# A two-helix minibinder against 1857_t:CDS:1

An isoleucine on a loop of the target reaches toward both helices of the starting binder. The target is 1857_t:CDS:1, a protein from Diversisporales (possibly just one domain of it), and the binder has 68 residues. Nothing here is measured: structures and outcomes alike are computed.

Target sequence: MYFRYINEEHPGITIEQITGKATELEVESCENISSVKRKFQDKEGIEPENQRLIFKDKPLDDKKMLSEYNIKNGDTLHLVVRLRGGSN

Starting binder: DDDDDISKKTILRILQRIFRIVSRIRRIIRRNGDDGGRELYKILQKIAQIVLSALLDILDKMDDDDDD

That isoleucine is the target's I18. Each round mutates the baseline, the best binder so far, and is compared with it.

## The two helices and the I18 loop

Q: What does L12E/R26K/Y41F/A48P do to the starting binder?

A: Predicted affinity is lower, and the variant has no reliable placement on the target. In the baseline, binder L12 rests on target P59, while binder R26 forms a salt bridge with target E16 and a hydrogen bond to the I18 backbone. Binder Y41 and A48 only graze that loop. Proline probably disrupts helix 2, but the other mutations may also contribute.

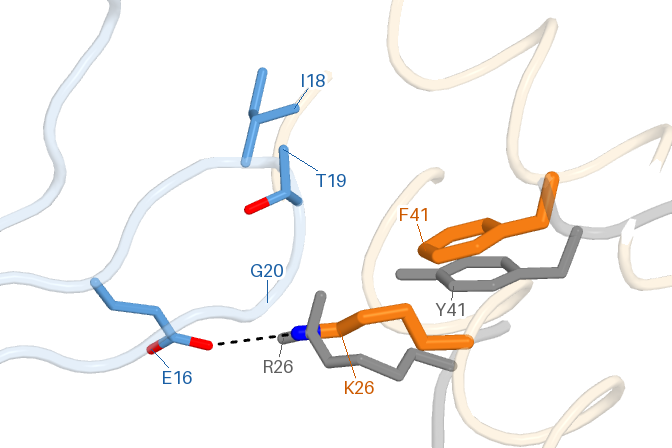
R26K and Y41F near target E16, I18, T19 and G20, with old side chains gray, new ones orange and target residues blue. Each close-up shows one of several predicted models, with close polar atoms joined by dashes; only those that persist from model to model count as bonds in the text.

Q: How does Y41K fare on its own?

A: It is predicted to impair binding, leaving the docking uncertain. Binder Y41 only brushes target I18 and T19, so its contacts do not explain the result. A positive charge may be unwelcome on this part of helix 2.

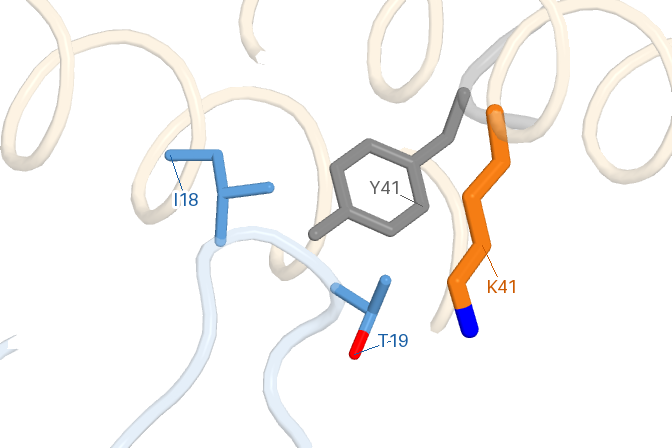
Y41K beside target I18 and T19.

## Across the target's strands

Q: What follows from L15R/V22I/L59V?

A: A predicted loss, with no dependable model of the complex. Binder L15 lies against target I54 and binder V22 against target I18, while binder L59 skims target R52. Arginine brings charge to a nonpolar contact, a plausible cause that this round does not isolate.

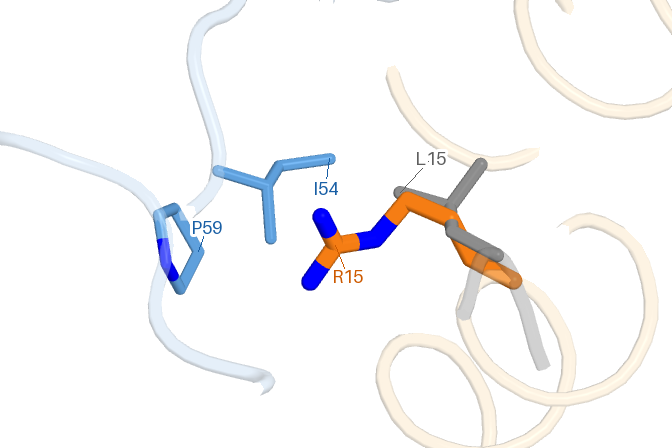
L15R with target I54 and P59.

Q: What is the effect of F19H/R26Q/D57L?

A: The variant is predicted to bind more weakly, and its position is unclear. Binder F19 covers target Q17, I18, H78, L79 and V80, and histidine is smaller and more polar. The other mutations remove the charges that pair binder R26 with target E16 and binder D57 with target R82.

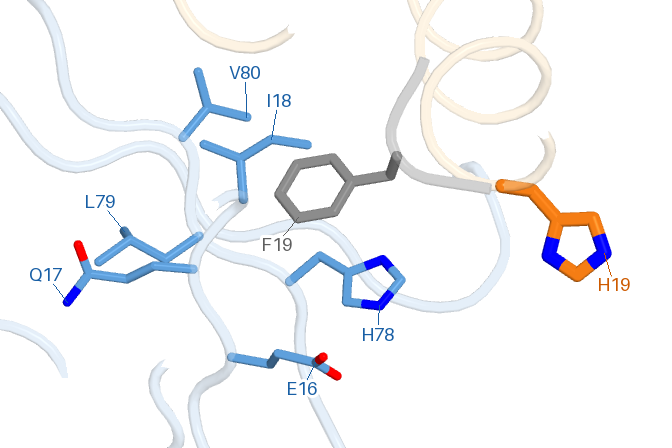
F19H, laid onto the earlier design's pose, among target E16, Q17, I18, H78, L79 and V80.

## Helix 2 and the target's tail

Q: What happens with S53N?

A: Predicted affinity is higher, and this becomes the baseline. Binder S53 touches target L83 and hydrogen-bonds to its backbone. Asparagine keeps those contacts, adds hydrogen bonds to target R52 and the V81 backbone, and leans on R82. Its longer amide can both donate and accept, which likely suits the exposed backbone here. Nearby, binder D57 gains a salt bridge with target R52, and binder L56 trades target R82 for I54.

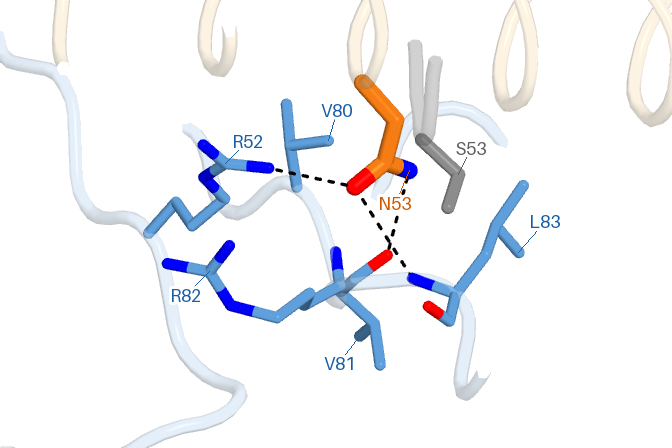
S53N with target R52, V80, V81, R82 and L83.

Q: What about K46R?

A: Predicted affinity is essentially unchanged, so the baseline stays. Both residues are positive, and neither makes lasting contact with the target from this spot on helix 2.

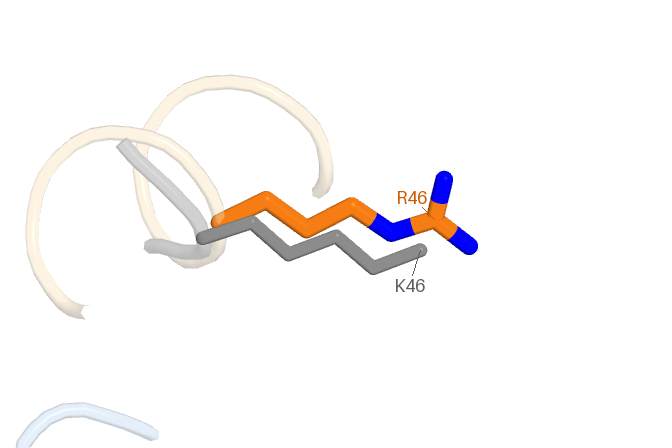
K46R, with no target residue close enough to be drawn.

## The middle of the interface

Q: How does I18Y/V22A/N53T/L56Y compare?

A: It brings a large predicted loss, and no binding arrangement can be trusted. Binder I18 and V22 both face target I18, the former only lightly. Threonine is probably too short for the hydrogen bonds of binder N53, and tyrosine may crowd the space that binder L56 fills against target R52, I54 and V80.

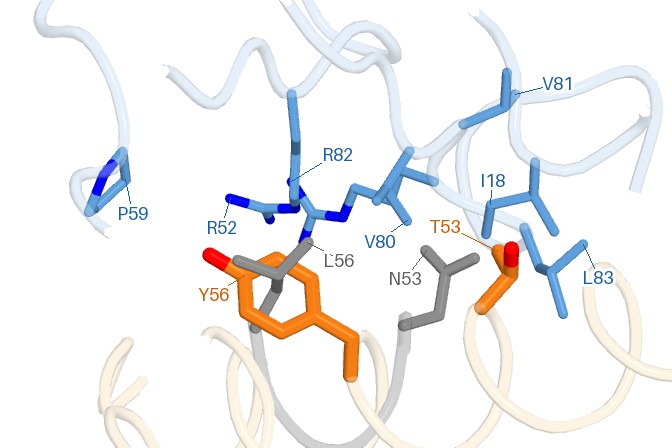
N53T and L56Y near target I18, R52, P59, V80, V81, R82 and L83.

Q: What comes of L12M/F19D/D57S?

A: Predicted affinity is far lower, with the placement in doubt. Binder L12 contacts target D57 and P59. Aspartate at binder position 19 replaces a ring lying on target I18, H78 and V80 with a small charge, which is likely costly to bury. Serine cannot keep the salt bridges from binder D57 to target R52 and R82.

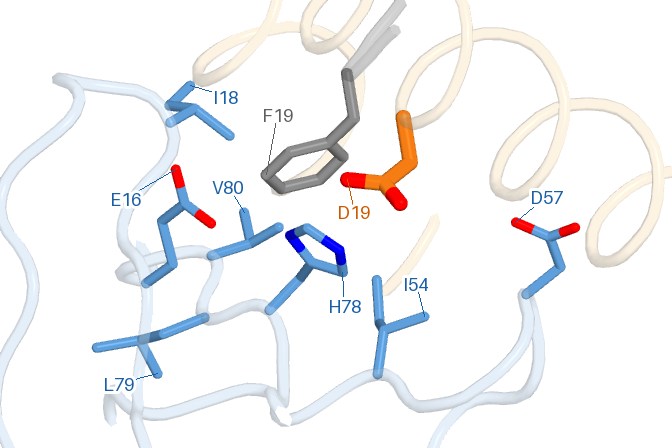
F19D among target E16, I18, I54, D57, H78, L79 and V80.

Q: And L15K/L56W?

A: This pair is predicted to impair binding severely, and no clear docking emerges. Both binder leucines face target I54, L15 now only loosely, and L56 also meets target R52 and V80. The charge of lysine, the bulk of tryptophan or both could be responsible.

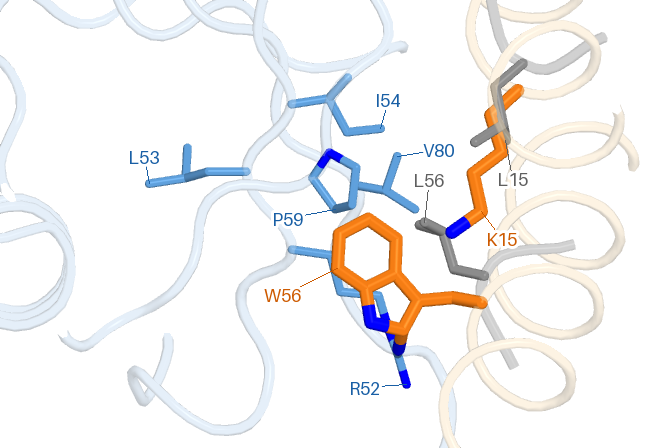
L56W and L15K near target R52, L53, I54, P59 and V80.

Q: Where does L12M/F19W/K46R lead?

A: To a predicted gain, and all three mutations carry forward. Flexible binder M12 adds target I54 and K58 to the D57 and P59 contacts of leucine. Binder W19 keeps target I18 and H78, gives up V80 and spreads over E16, Q17 and L79. Binder R46 just grazes target L83, while binder L15 settles on target I54 and binder R26 on T19. Since K46R alone is neutral, the wider packing at positions 12 and 19 is the likelier source, though their shares are unknown.

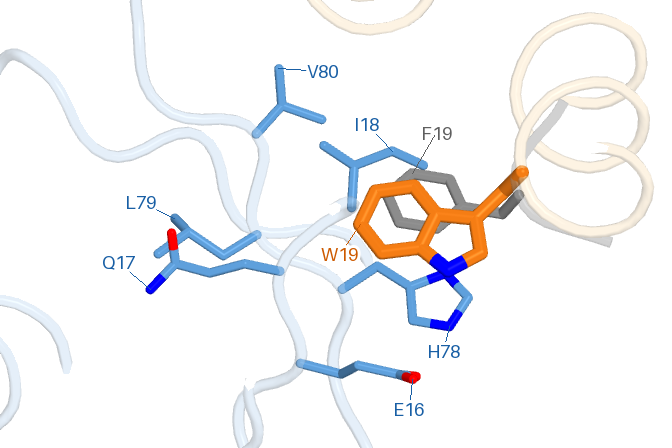
F19W against target E16, Q17, I18, H78, L79 and V80.

Q: What does L15A/L52K do?

A: The variant is predicted to bind much more weakly, without a credible placement. Alanine shortens the binder's reach toward target I54, and lysine puts a charge where binder L52 meets target I18 and V80. Both probably weaken the nonpolar center.

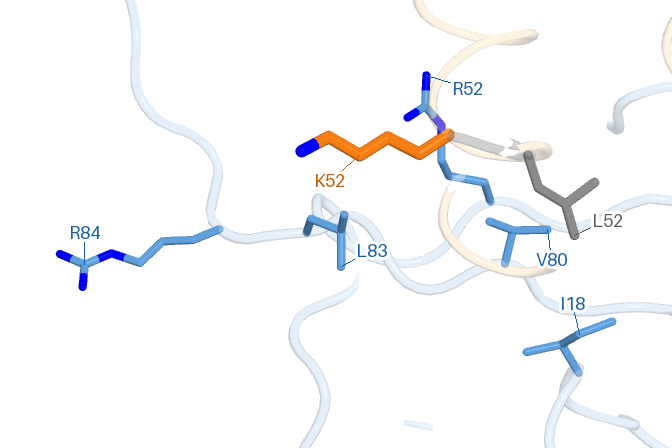
L52K, laid onto the earlier design's pose, near target I18, R52, V80, L83 and R84.

## The charged rim and the helix ends

Q: What results from Q16R/L59H/D60E/D66Q?

A: The set is predicted to improve binding and becomes the baseline. Binder Q16 touches target D57 and hydrogen-bonds to the K56 backbone; arginine exchanges that bond for a salt bridge with the same aspartate. Binder H59 rests on target P59, which leucine only brushed. Binder E60 retains the salt bridges to target R52 and R82, and position 66 stays clear of the target. Binder M12 loses target K58, and binder L56 loses a backbone hydrogen bond with target R52. The new charge pair and ring contact may outweigh this, but neither is tested alone.

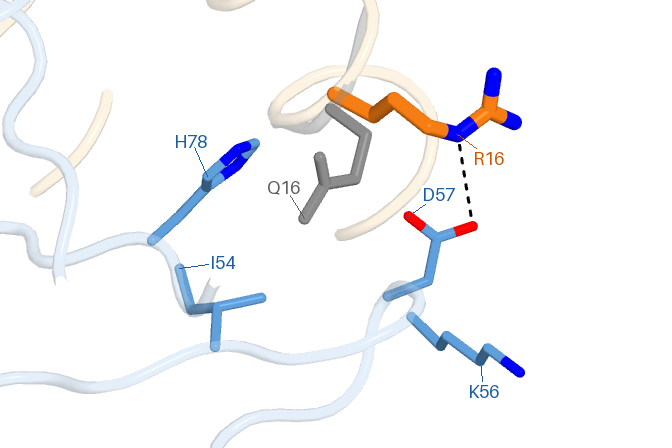
Q16R with target I54, K56, D57 and H78.

Q: What difference does D4L make?

A: Hardly any to predicted affinity, and it is not kept. At the start of helix 1, neither aspartate nor leucine steadily engages the target.

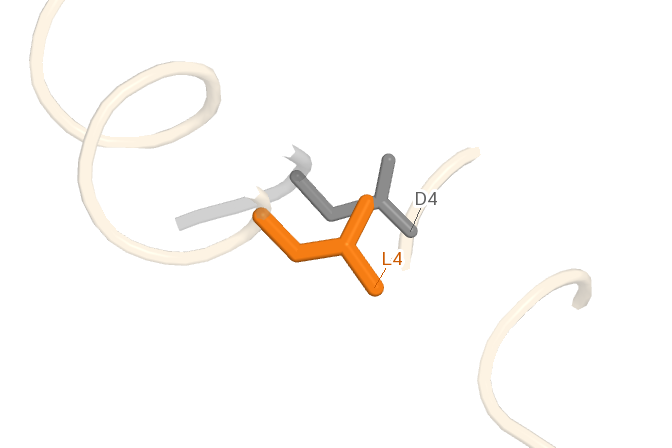
D4L, with no target residue close enough to be drawn.

## Around the I18 loop

Q: How does Y41L/I58T turn out?

A: The variant is predicted to bind more tightly and is the new baseline. Leucine gives up the faint contact of binder Y41 with target I18 and T19, and binder position 58 has no steady partner either way, so direct contacts do not explain the gain. The loop may seat differently: binder A48 now meets target I18, and binder R26 gains a hydrogen bond to the target's T19 backbone while losing its E16 salt bridge.

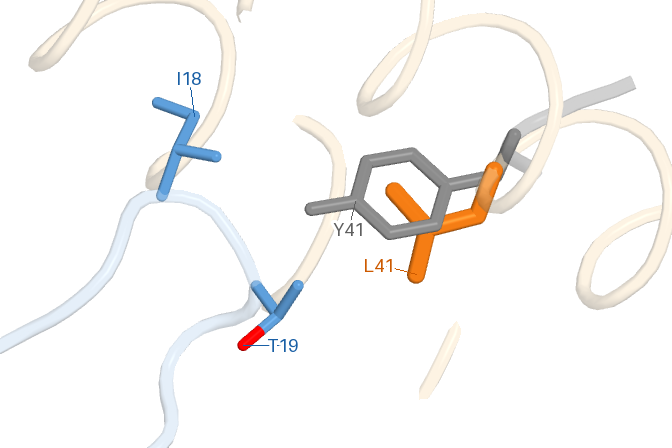
Y41L beside target I18 and T19.

Q: What does W19Y/Q49I/I50V produce?

A: A large predicted loss. Binder Y19 still lies on target Q17, I18 and H78, but leaves E16 and swaps packing on L79 for a hydrogen bond to its backbone. Binder I49 touches target I18 and L83 but cannot make the glutamine's hydrogen bond to the V81 backbone. Binder V50 keeps the contact with target L83. The smaller ring and the missing amide are both plausible causes.

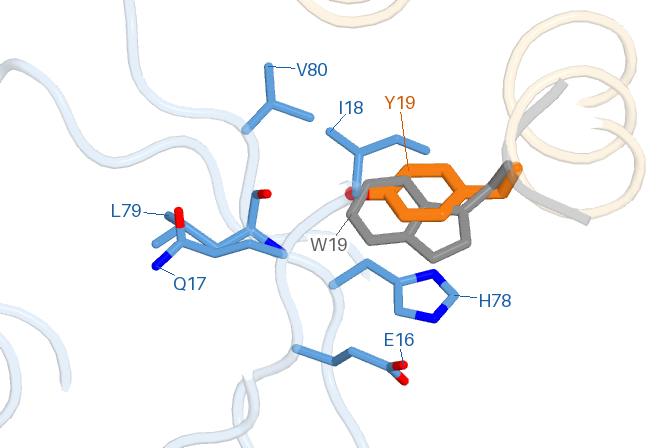
W19Y against target E16, Q17, I18, H78, L79 and V80.

Q: What happens with R26K/A48M?

A: Predicted affinity is much lower. Binder R26 hydrogen-bonds to the backbone of target I18 and T19 and lies along T19 and G20, whereas lysine keeps only the G20 contact. Binder M48, although larger than alanine, scarcely reaches target I18. Arginine's branched tip probably grips the loop better, or methionine may push the loop away.

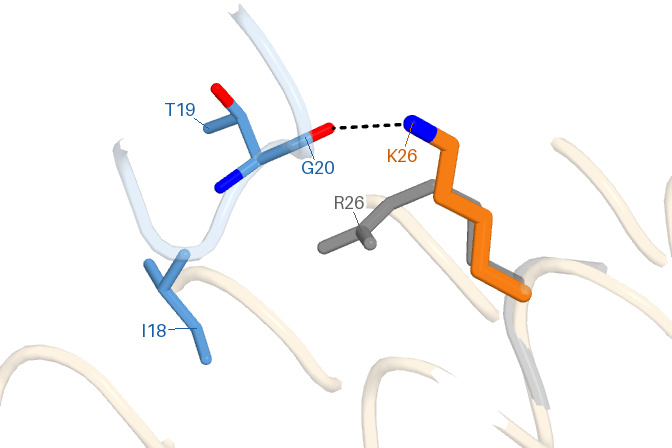
R26K near target I18, T19 and G20.

Q: How does R16N/R26K/L56N/D57N fare?

A: It is predicted to impair binding heavily, with no trustworthy docking. Neutral asparagines cannot form the salt bridges from binder R16 to target D57, or from binder D57 to target R52 and R82. Binder position 56 turns polar against target I54 and V80, and the loop again loses the binder's arginine. These effects cannot be separated.

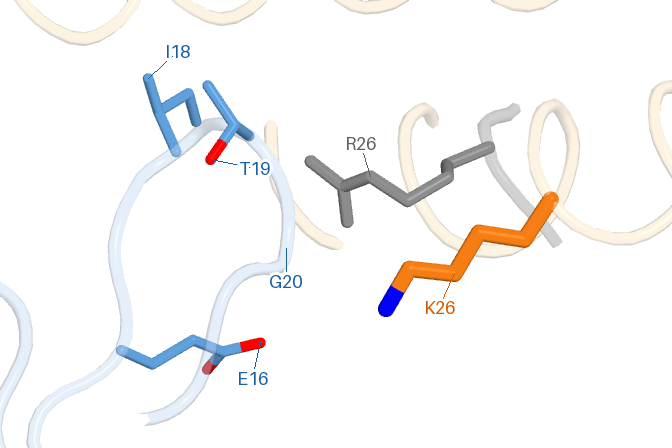
R26K, laid onto the earlier design's pose, near target E16, I18, T19 and G20.

## What this target wants

The best design is the baseline reached with Y41L/I58T, carrying L12M/Q16R/F19W/Y41L/K46R/S53N/I58T/L59H/D60E/D66Q. Its predicted affinity is far higher than the starting binder's, and its interface is modelled with confidence.

Final binder: DDDDDISKKTIMRILRRIWRIVSRIRRIIRRNGDDGGRELLKILQRIAQIVLNALLDTHEKMDDDQDD

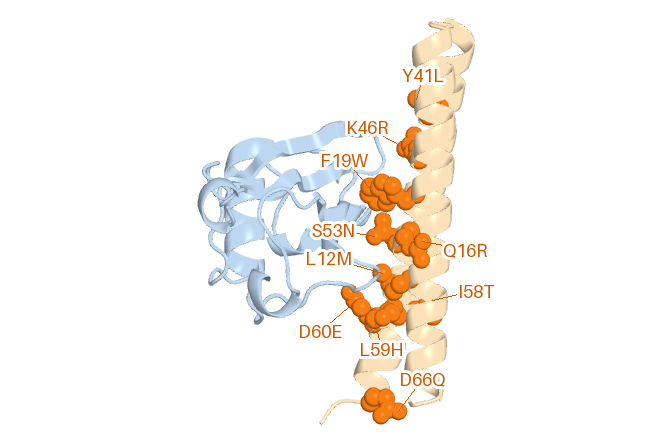
The final complex, with the target pale blue, the binder pale orange and side chains that differ from the start as orange spheres.

The predictions favor a nonpolar center over target I18, I54 and V80. The binder supplies it with a broad aromatic at 19, leucines at 15, 52 and 56, methionine at 12, valine at 22 and a small alanine at 48.

Around that center, they favor polar groups matched to their partners. Binder N53, the only gain isolated by a single mutation, joins Q49 in hydrogen-bonding to the target's V81 backbone. Binder R26 holds the backbone of the target's I18 loop. Binder R16 pairs with target D57, and the binder's acids at 57 and 60 face target R52 and R82.

The predictions argue against charges in the center, larger rings at binder position 56, smaller side chains at 19, lysine at 26 or 41, proline within a helix, and neutralizing the acid at 57. Apart from Y41K, these warnings come from combined mutations, so each remains an inference.